Reshaping a minibinder for an RNA 2',3'-cyclic phosphodiesterase

The surface our binder covers is a stretch of strands and loops rich in arginine and histidine, with a few exposed hydrophobic side chains. It belongs to an RNA 2',3'-cyclic phosphodiesterase from Alphaproteobacteria. The structures and outcomes here all come from a model, so they are plausible predictions that no experiment has checked.

The target sequence: MIRAFLGIDLPHAVRGACLVQQFLLPLPRKLDPETLHLTLVFLGTCPESALKAAHDGFETLREPGFPLSLQGLGLFGKRRPHTAWAGLAPSESLRRLQAKVETIARRAGCPVDARKFAPHVSLGRFSPPGPADTARLERAVAMGAGFRTDPWEVTELTLWRSHLTGKGAQHEVLAHYPLACTPPT

The starting minibinder, 67 residues long: MIIKVKQEDVEDAFYDHDERLFYIELKNSPKSLYFESLEDFLKFAKKQGIEFDQEILEDIIEEAKNQ

A model of the two together, with the target as the first chain:
């Protein structure tokens, strides 16, 4: 049984922009900037046969590369925020790609849940703070609505294994899947 | 491995949307307990005698089922 997810790694400049936001936000705890990523589909804890079938399906991808940018900040945890994240600028290419890779993973037999795709890059994960610190965090996130990065070209997808340790999840790259070259326009 | 956790040792609990994990955070410890299923999370809490505020538990369950 292998825990895995498929996603998009961040280029160095975008990771740097996220690092600045991690510094500016009053996060009780920051994620390691080297681990920041966008998840497209969480495959769950898969039998190795299902993961191999998903891998074979992902190798058939012929989708073109496309631009992405980060846009805005948000929180998970309605009354008790526990995760701060950077959002994505709307992208039809991202939506279509995510739907396709989710279908591939389900057909391979991966235990993909029924959650609606909510594209984000987590910046911090923490025990919910007390009311005053929650209010401060909520204000800082609201003031970050103007956060955005210059677009970058997505040229590959990455399959990661998630290792559960006493210190939390640690990620190992299992594979990369290059996207097709985008014709010049 | 059998882990003993008292109610007074618990700092908080929440759901991790990225890893699909249920966490129990401990006071005065850098380690967290985590569970891959709601069933395992609830079984552990019951076995240890850990009680959560009803609203907190309801929020965790809702986040785990939906977005």
């Amino acid at each position: 049984m292998i825990r895995a997810f498929l996603g998009i790694d961040l280029p160095h400049a975008v990771r740097g922009a996220c690092l600045v936001q991690q510094f500016l936000l009053p996060l009780p705890r920051k994620l390691d900037p080297e681990t920041l990523h966008l998840t497209l589909v969480f495959l769950g804890t898969c039998p190795e046969s299902a993961l191999k079938a998903a891998h074979d399906g992902f190798e058939t991808l012929r989708e073109p590369g496309f631009p992405l940018s980060l846009q805005g900040l948000g929180l998970f945890g309605k009354r008790r925020p526990h995760t701060a994240w950077a959002g994505l600028a709307p992208s039809e290419s991202l939506r279509r790609l995510q739907a396709k890779v989710e279908t591939i993973a389900r057909r391979a037999g991966c235990p993909v849940d029924a959650r609606k795709f909510a594209p984000h890059v987590s910046l911090g994960r923490f025990s919910p703070p007390g009311p005053a610190d929650t209010a401060r965090l909520e204000r800082a996130v609201a003031m970050g609505a103007g956060f955005r990065t210059d677009p970058w070209e997505v040229t590959e997808l990455t399959l990661w294994r998630s290792h559960l340790t006493g210190k939390g999840a640690q990620h190992e790259v299992l594979a990369h899947y290059p996207l097709a070259c985008t014709p010049p326009t | 491995m059998i882990i003993k956790v008292k109610q007074e040792d618990v700092e908080d609990a929440f759901y991790d949307h990225d890893e699909r994990l249920f966490y129990i955070e401990l006071k005065n410890s850098p380690k967290s307990l985590y569970f891959e299923s709601l069933e395992d999370f609830l079984k552990f809490a019951k076995k240890q005698g850990i009680e959560f505020d009803q609203e907190i538990l309801e929020d965790i369950i809702e986040e785990a089922k939906n977005q």

Each design adds mutations to the running best, initially this starting sequence. Mutated positions are always the binder's, and the residues they touch are the target's. Mutations arrive in groups, so explanations are inferences.

We begin with E to D at position 63 and Q to Y at 67. E63 hydrogen-bonds to H82 and, through its backbone, to R115, while Q67 has no steady partner. The variant's predicted binding underperforms the running best. Y67 finds F76, but the shorter D63 keeps only the H82 bond, perhaps loosening the helix.

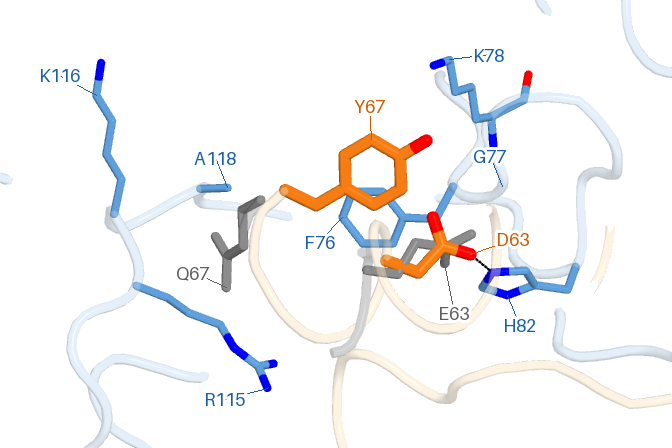
E to D at 63 and Q to Y at 67 near F76, H82 and R115, with old side chains gray, new ones orange and target residues blue. Each close-up shows one of several predicted models, with close polar atoms joined by dashes; some don't hold up in repeat predictions, and the text doesn't count them.

Next come A to Y at position 13, E to L at 25 and I to Y at 56. A13 makes a backbone hydrogen bond to R80, E25 grazes S127, and I56 rests against R80. Carrying these, the binder forms a weaker modelled interaction than the running best. Y56 reaches S127 and P128, but L25 touches nothing steadily, and R80 loses both the backbone bond and its salt bridge to the binder's D12. Added bulk may displace this strand.

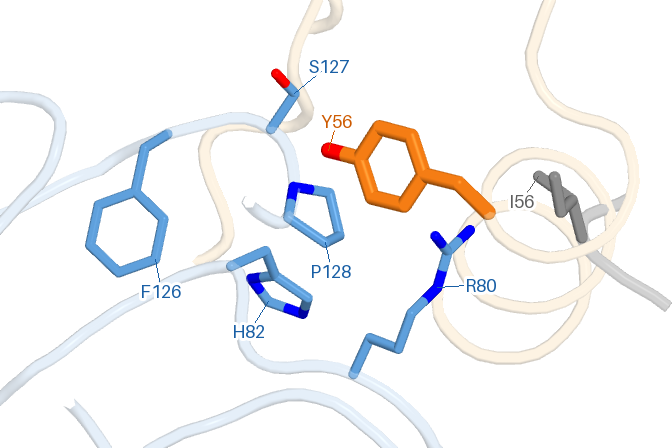
I to Y at 56, with the target's R80, S127 and P128.

Now take E to R at position 19 and K to I at 31. E19 pairs with R3 and hydrogen-bonds to S162 and H171, whereas K31 only brushes G166. Introduced into the running best, they produce a large predicted loss in binding. The model cannot place the binder reliably, possibly because R19 would face another positive charge in R3.

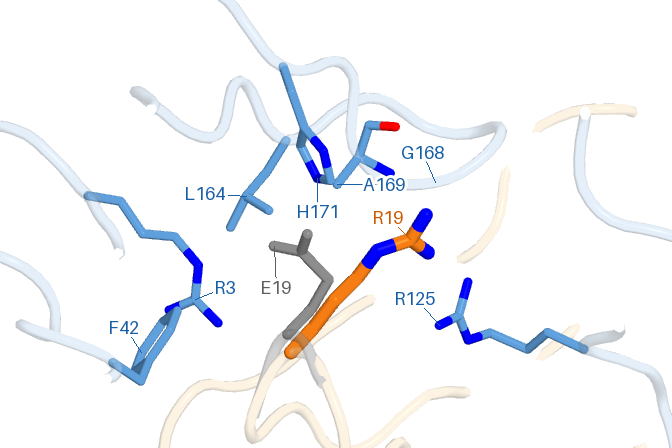
E to R at 19, with the target's R3, A169 and H171.

Another design combines D to N at position 12, R to K at 20 and E to I at 36. D12, R20 and E36 form salt bridges with R80, D113 and R3 respectively. Swap these in and the binder is expected to end up weaker. N12 adds hydrogen bonds, K20 stays against F42 and I36 against L164, but the salt bridges vanish, a likely cost on so charged a surface.

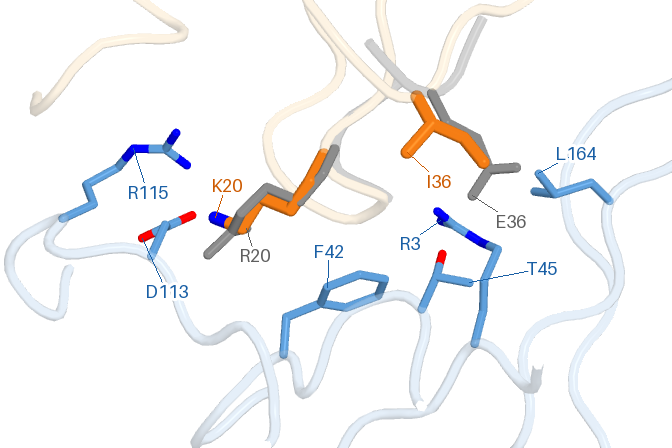
R to K at 20 and E to I at 36, with the target's R3, F42, D113 and L164.

Then we try D to F at position 18 and E to S at 19. D18 bonds to H120, S122 and R125, next door to E19's hold on R3. The affinity forecast is a steep decline from the running best. No dependable bound structure emerges, plausibly because the loop gives up these polar anchors together.

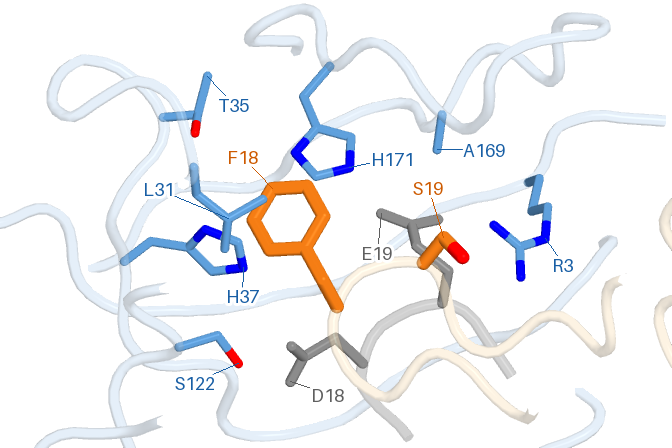
D to F at 18 and E to S at 19, with the target's R3, H37, S122 and H171.

Consider F to L at position 14, D to N at 18 and N to L at 66. F14 nestles among H82, R125, F126 and S127, D18 pairs with R125, and N66 skims R115. This variant's computed binding falls short of the running best. L14 touches only H82 and P128, N18 keeps only S122, and L66 adds little. Backbone bonds to R80 and H82 also disappear, suggesting a poorly seated strand.

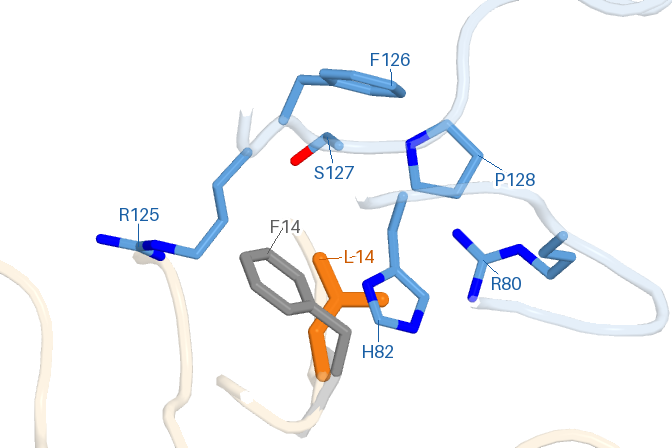
F to L at 14, with the target's H82, R125, F126 and P128.

The following design has F to Y at position 14, H to P at 17 and I to D at 56. F14 lies by R125 and F126, H17 against F76, and I56 against R80. With these, the predicted interaction is stronger than that of the running best, and all three carry forward. Y14 keeps the ring's contacts and adds P128, P17 still meets F76, and D56 forms salt bridges with R79 and R80. An acid suits those arginines, though the credit cannot be apportioned.

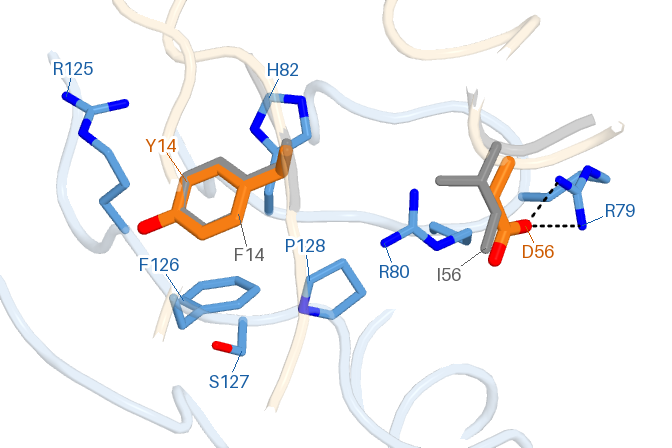
F to Y at 14 and I to D at 56, with the target's R79, R80, R125 and P128.

Next is E to D at both positions 36 and 63. E36 engages R3, T45 and L164, while E63 here touches G77, H82 and R115. Together the mutations produce a modelled loss in binding. D36 scarcely reaches R3, and D63 lets go of G77. The charges are unchanged, so length probably matters.

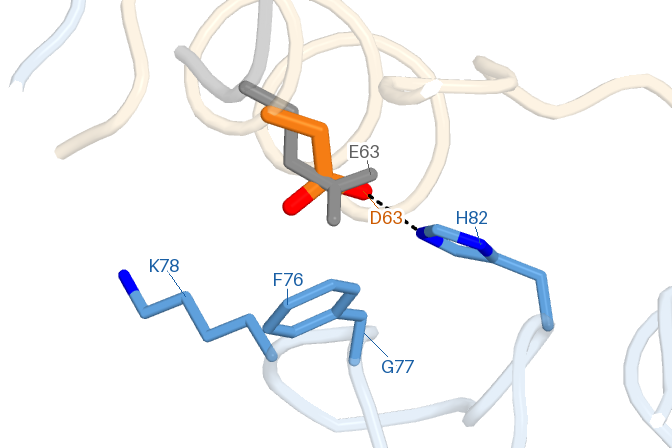
E to D at 63, with the target's G77 and H82.

We turn to A to L at position 13 and S to T at 32. A13 has its backbone bond to R80, and S32 grazes G166. Make these swaps and the binder comes out much weaker in the prediction. T32 gains a backbone bond to G166, but L13 loses the one to R80, as tyrosine did. Position 13 seems short of room.

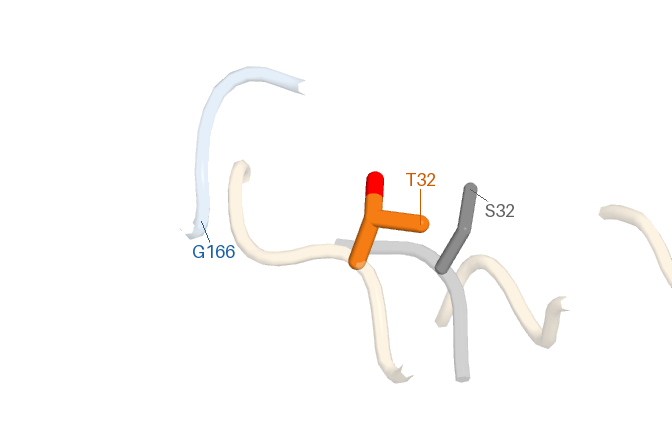
S to T at 32, with the target's G166.

Now come E to Q at position 11, E to I at 55 and D to S at 56. E11 brushes S127, E55 pairs with R79, and D56 with R79 and R80. Predicted affinity declines from the running best. Q11 has no steady partner, and although I55 and S56 still touch the arginines, neither can offset their charge, which likely explains the drop.

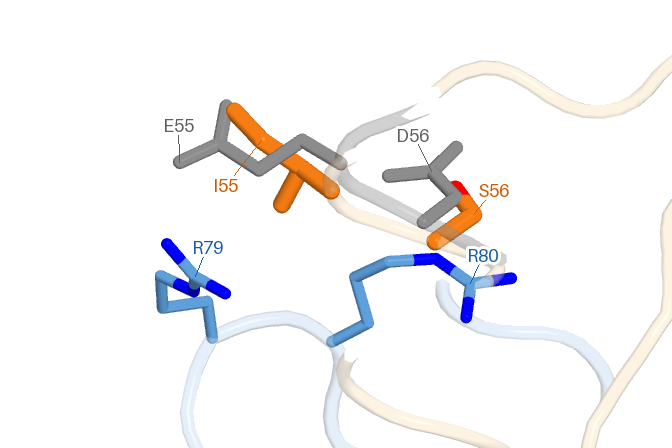
E to I at 55 and D to S at 56, with the target's R79 and R80.

Take D to S at position 18 and E to R at 36, where the old acids pair with R125 and R3 respectively. The variant's modelled binding trails the running best by a wide margin. S18 still bonds to H120 and S122, and R36 to T45, but both salt bridges go. Hydrogen bonds apparently cannot compensate, especially with a new positive charge near R3.

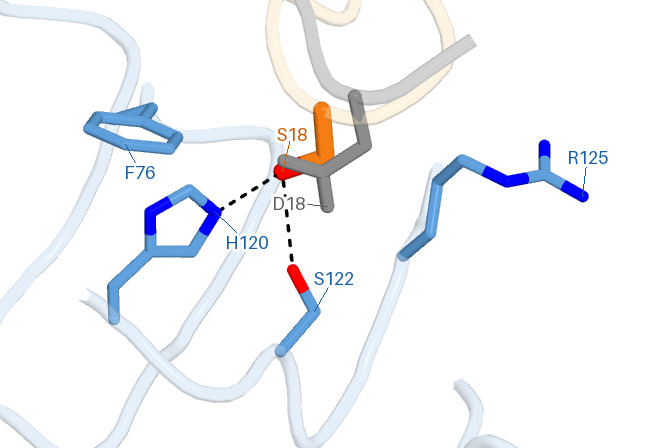
D to S at 18, with the target's H120, S122 and R125.

Another design pairs E to D at position 25 with Y to Q at 34. E25 now makes a salt bridge with R29, and Y34 leans on L164 and T165. So equipped, the binder has a stronger computed interaction than the running best, and both mutations are kept. D25 trades R29 for hydrogen bonds to S127, including its backbone, which may steady that edge. Q34 makes only glancing contact, so its role is unclear.

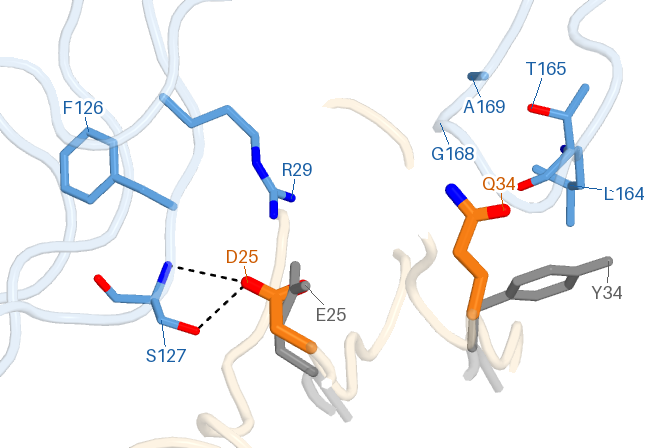
E to D at 25 and Y to Q at 34, with the target's R29, S127, L164 and T165.

Then come K to E at position 31, I to V at 60 and E to Q at 63. K31 skims G166, I60 skims R80, and E63 bonds to H82 and R115. The set produces a large loss in predicted binding. E31 settles against G166, but V60 loses contact, Q63 merely rests on H82, and the binder's D12 lets go of R80. Those lost polar links may be responsible.

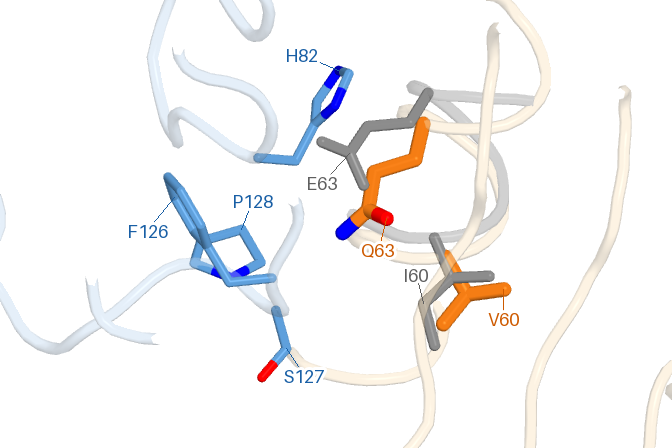
E to Q at 63 and I to V at 60, with the old binder overlaid on the new pose near H82, F126 and S127.

Next are A to V at position 13, Y to D at 15 and D to N at 25. A13 and Y15 make backbone bonds to R80 and H82, and D25 holds S127. Put these in and the binder is expected to be far weaker. D15 adds a bond to H82, but N25 loses the S127 backbone and V13 loses its R80 bond, again suggesting crowding at 13.

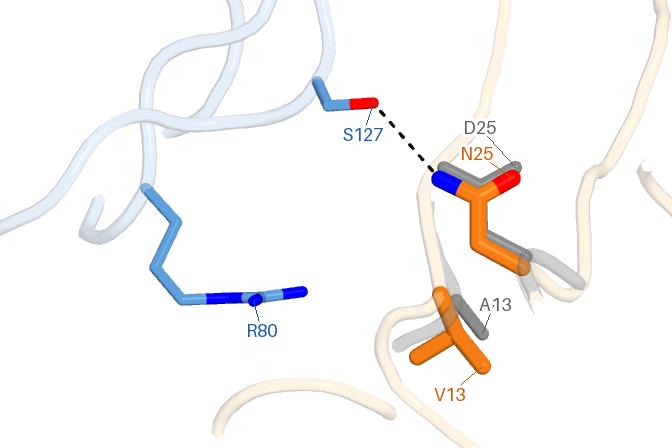
A to V at 13 and D to N at 25, with the old binder overlaid on the new pose near R80 and S127.

Consider Q to N at position 34, I to D at 60 and Q to Y at 67. The old residues only graze the target, around T165, R80 and R115 respectively. Computed affinity falls sharply from the running best. Yet N34 bonds to the T165 backbone, D60 pairs with R80 and Y67 meets F76. These contacts don't explain the result, though a few others slip and I60 may support the binder's own fold.

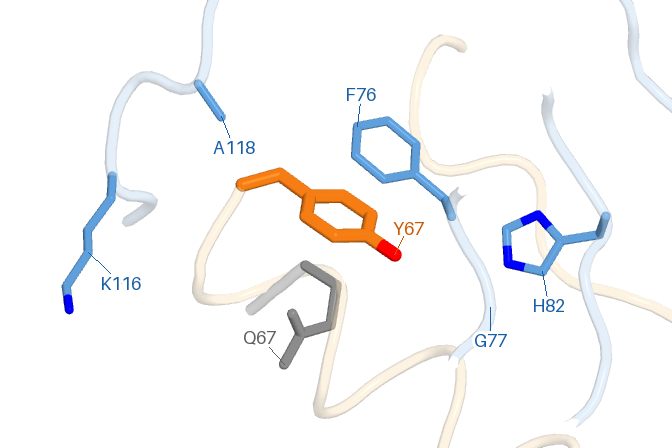
Q to Y at 67, with the old binder overlaid on the new pose near F76 and H82.

Now we try D to E at position 18, E to Q at 19 and Q to M at 34. D18 and E19 pair with R125 and R3, while Q34 brushes L164. This variant's predicted binding roughly parallels the running best. E18 keeps H120 and S122, Q19 keeps only its backbone bond to R3, and M34 lies against L164 and G168. That packing may offset the lost salt bridges, which are evidently not indispensable. The running best stays.

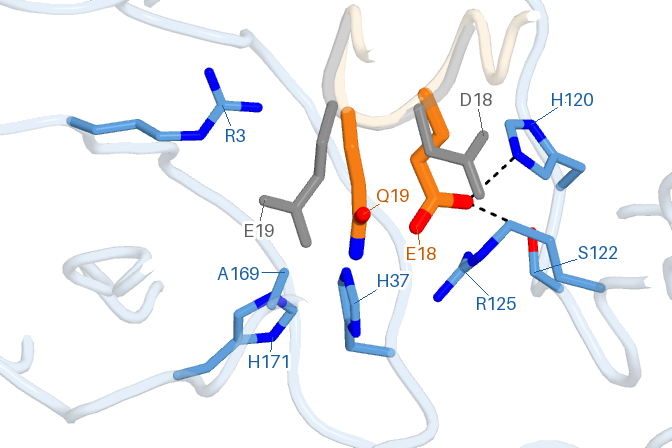
D to E at 18 and E to Q at 19, with the target's R3, H120, S122 and R125.

Another design has R to K at position 20 and K to L at 31. R20 lies against F42 and R115 and pairs with D113, and K31 grazes G166. With these, the modelled interaction is weaker than that of the running best. L31 gains packing around G166, and K20 keeps F42 and D113 but no longer rests on R115. Arginine's flat tip may fit better.

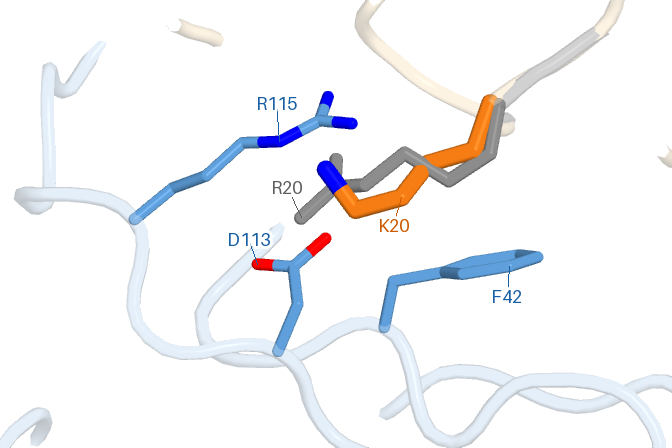
R to K at 20, with the target's F42, D113 and R115.

Then take D to E at position 18 and D to Q at 56. D18 pairs with R125, and D56 with R79 and R80. These mutations produce a predicted loss in binding. E18 reaches H37 but abandons R125, while Q56 just leans on R80. Since E18 was tolerated in other company, suspicion falls more on the neutral Q56.

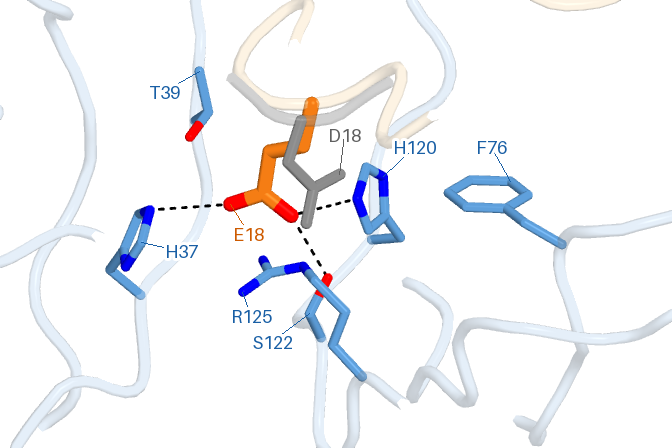
D to E at 18, with the target's H37, H120, S122 and R125.

The overall best design carries F to Y at 14, H to P at 17, E to D at 25, Y to Q at 34 and I to D at 56. It is predicted to bind better than the start, with a confidently modelled interface.

Its sequence: MIIKVKQEDVEDAYYDPDERLFYIDLKNSPKSLQFESLEDFLKFAKKQGIEFDQEDLEDIIEEAKNQ

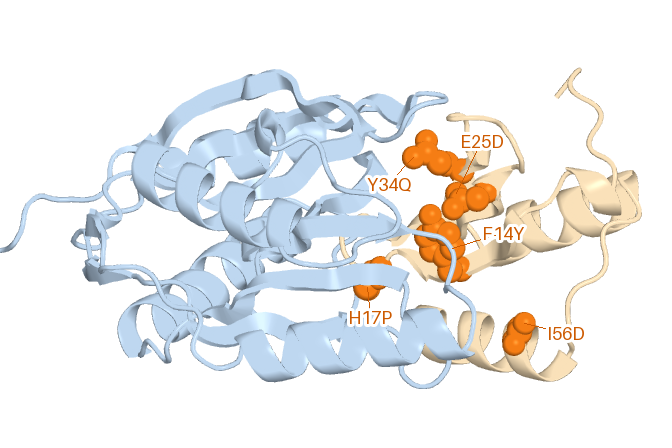
The final complex, with the target pale blue, the binder pale orange and side chains that differ from the start as orange spheres.

The predictions favor a binder that meets this target's arginines with acids: D12, E55, D56 and D59 for R79 and R80, D16 and D18 for R125, and E19 and E36 for R3. Length seems to count too, with glutamate preferred at 36 and 63, and aspartate at 25 to hold the target's S127.

Along the binder's first strand, they favor a small residue at 13, preserving the backbone bond to the target's R80, and an aromatic ring at 14 beside its R125 and F126. At 20, arginine suits the target's F42 and D113. The things to avoid are bulk at 13, positive charges facing the target's R3, and stripping the acids from the helix opposite its R79 and R80. Extra contacts at the binder's margins, such as positions 31 and 67, do not rescue the designs that carry them.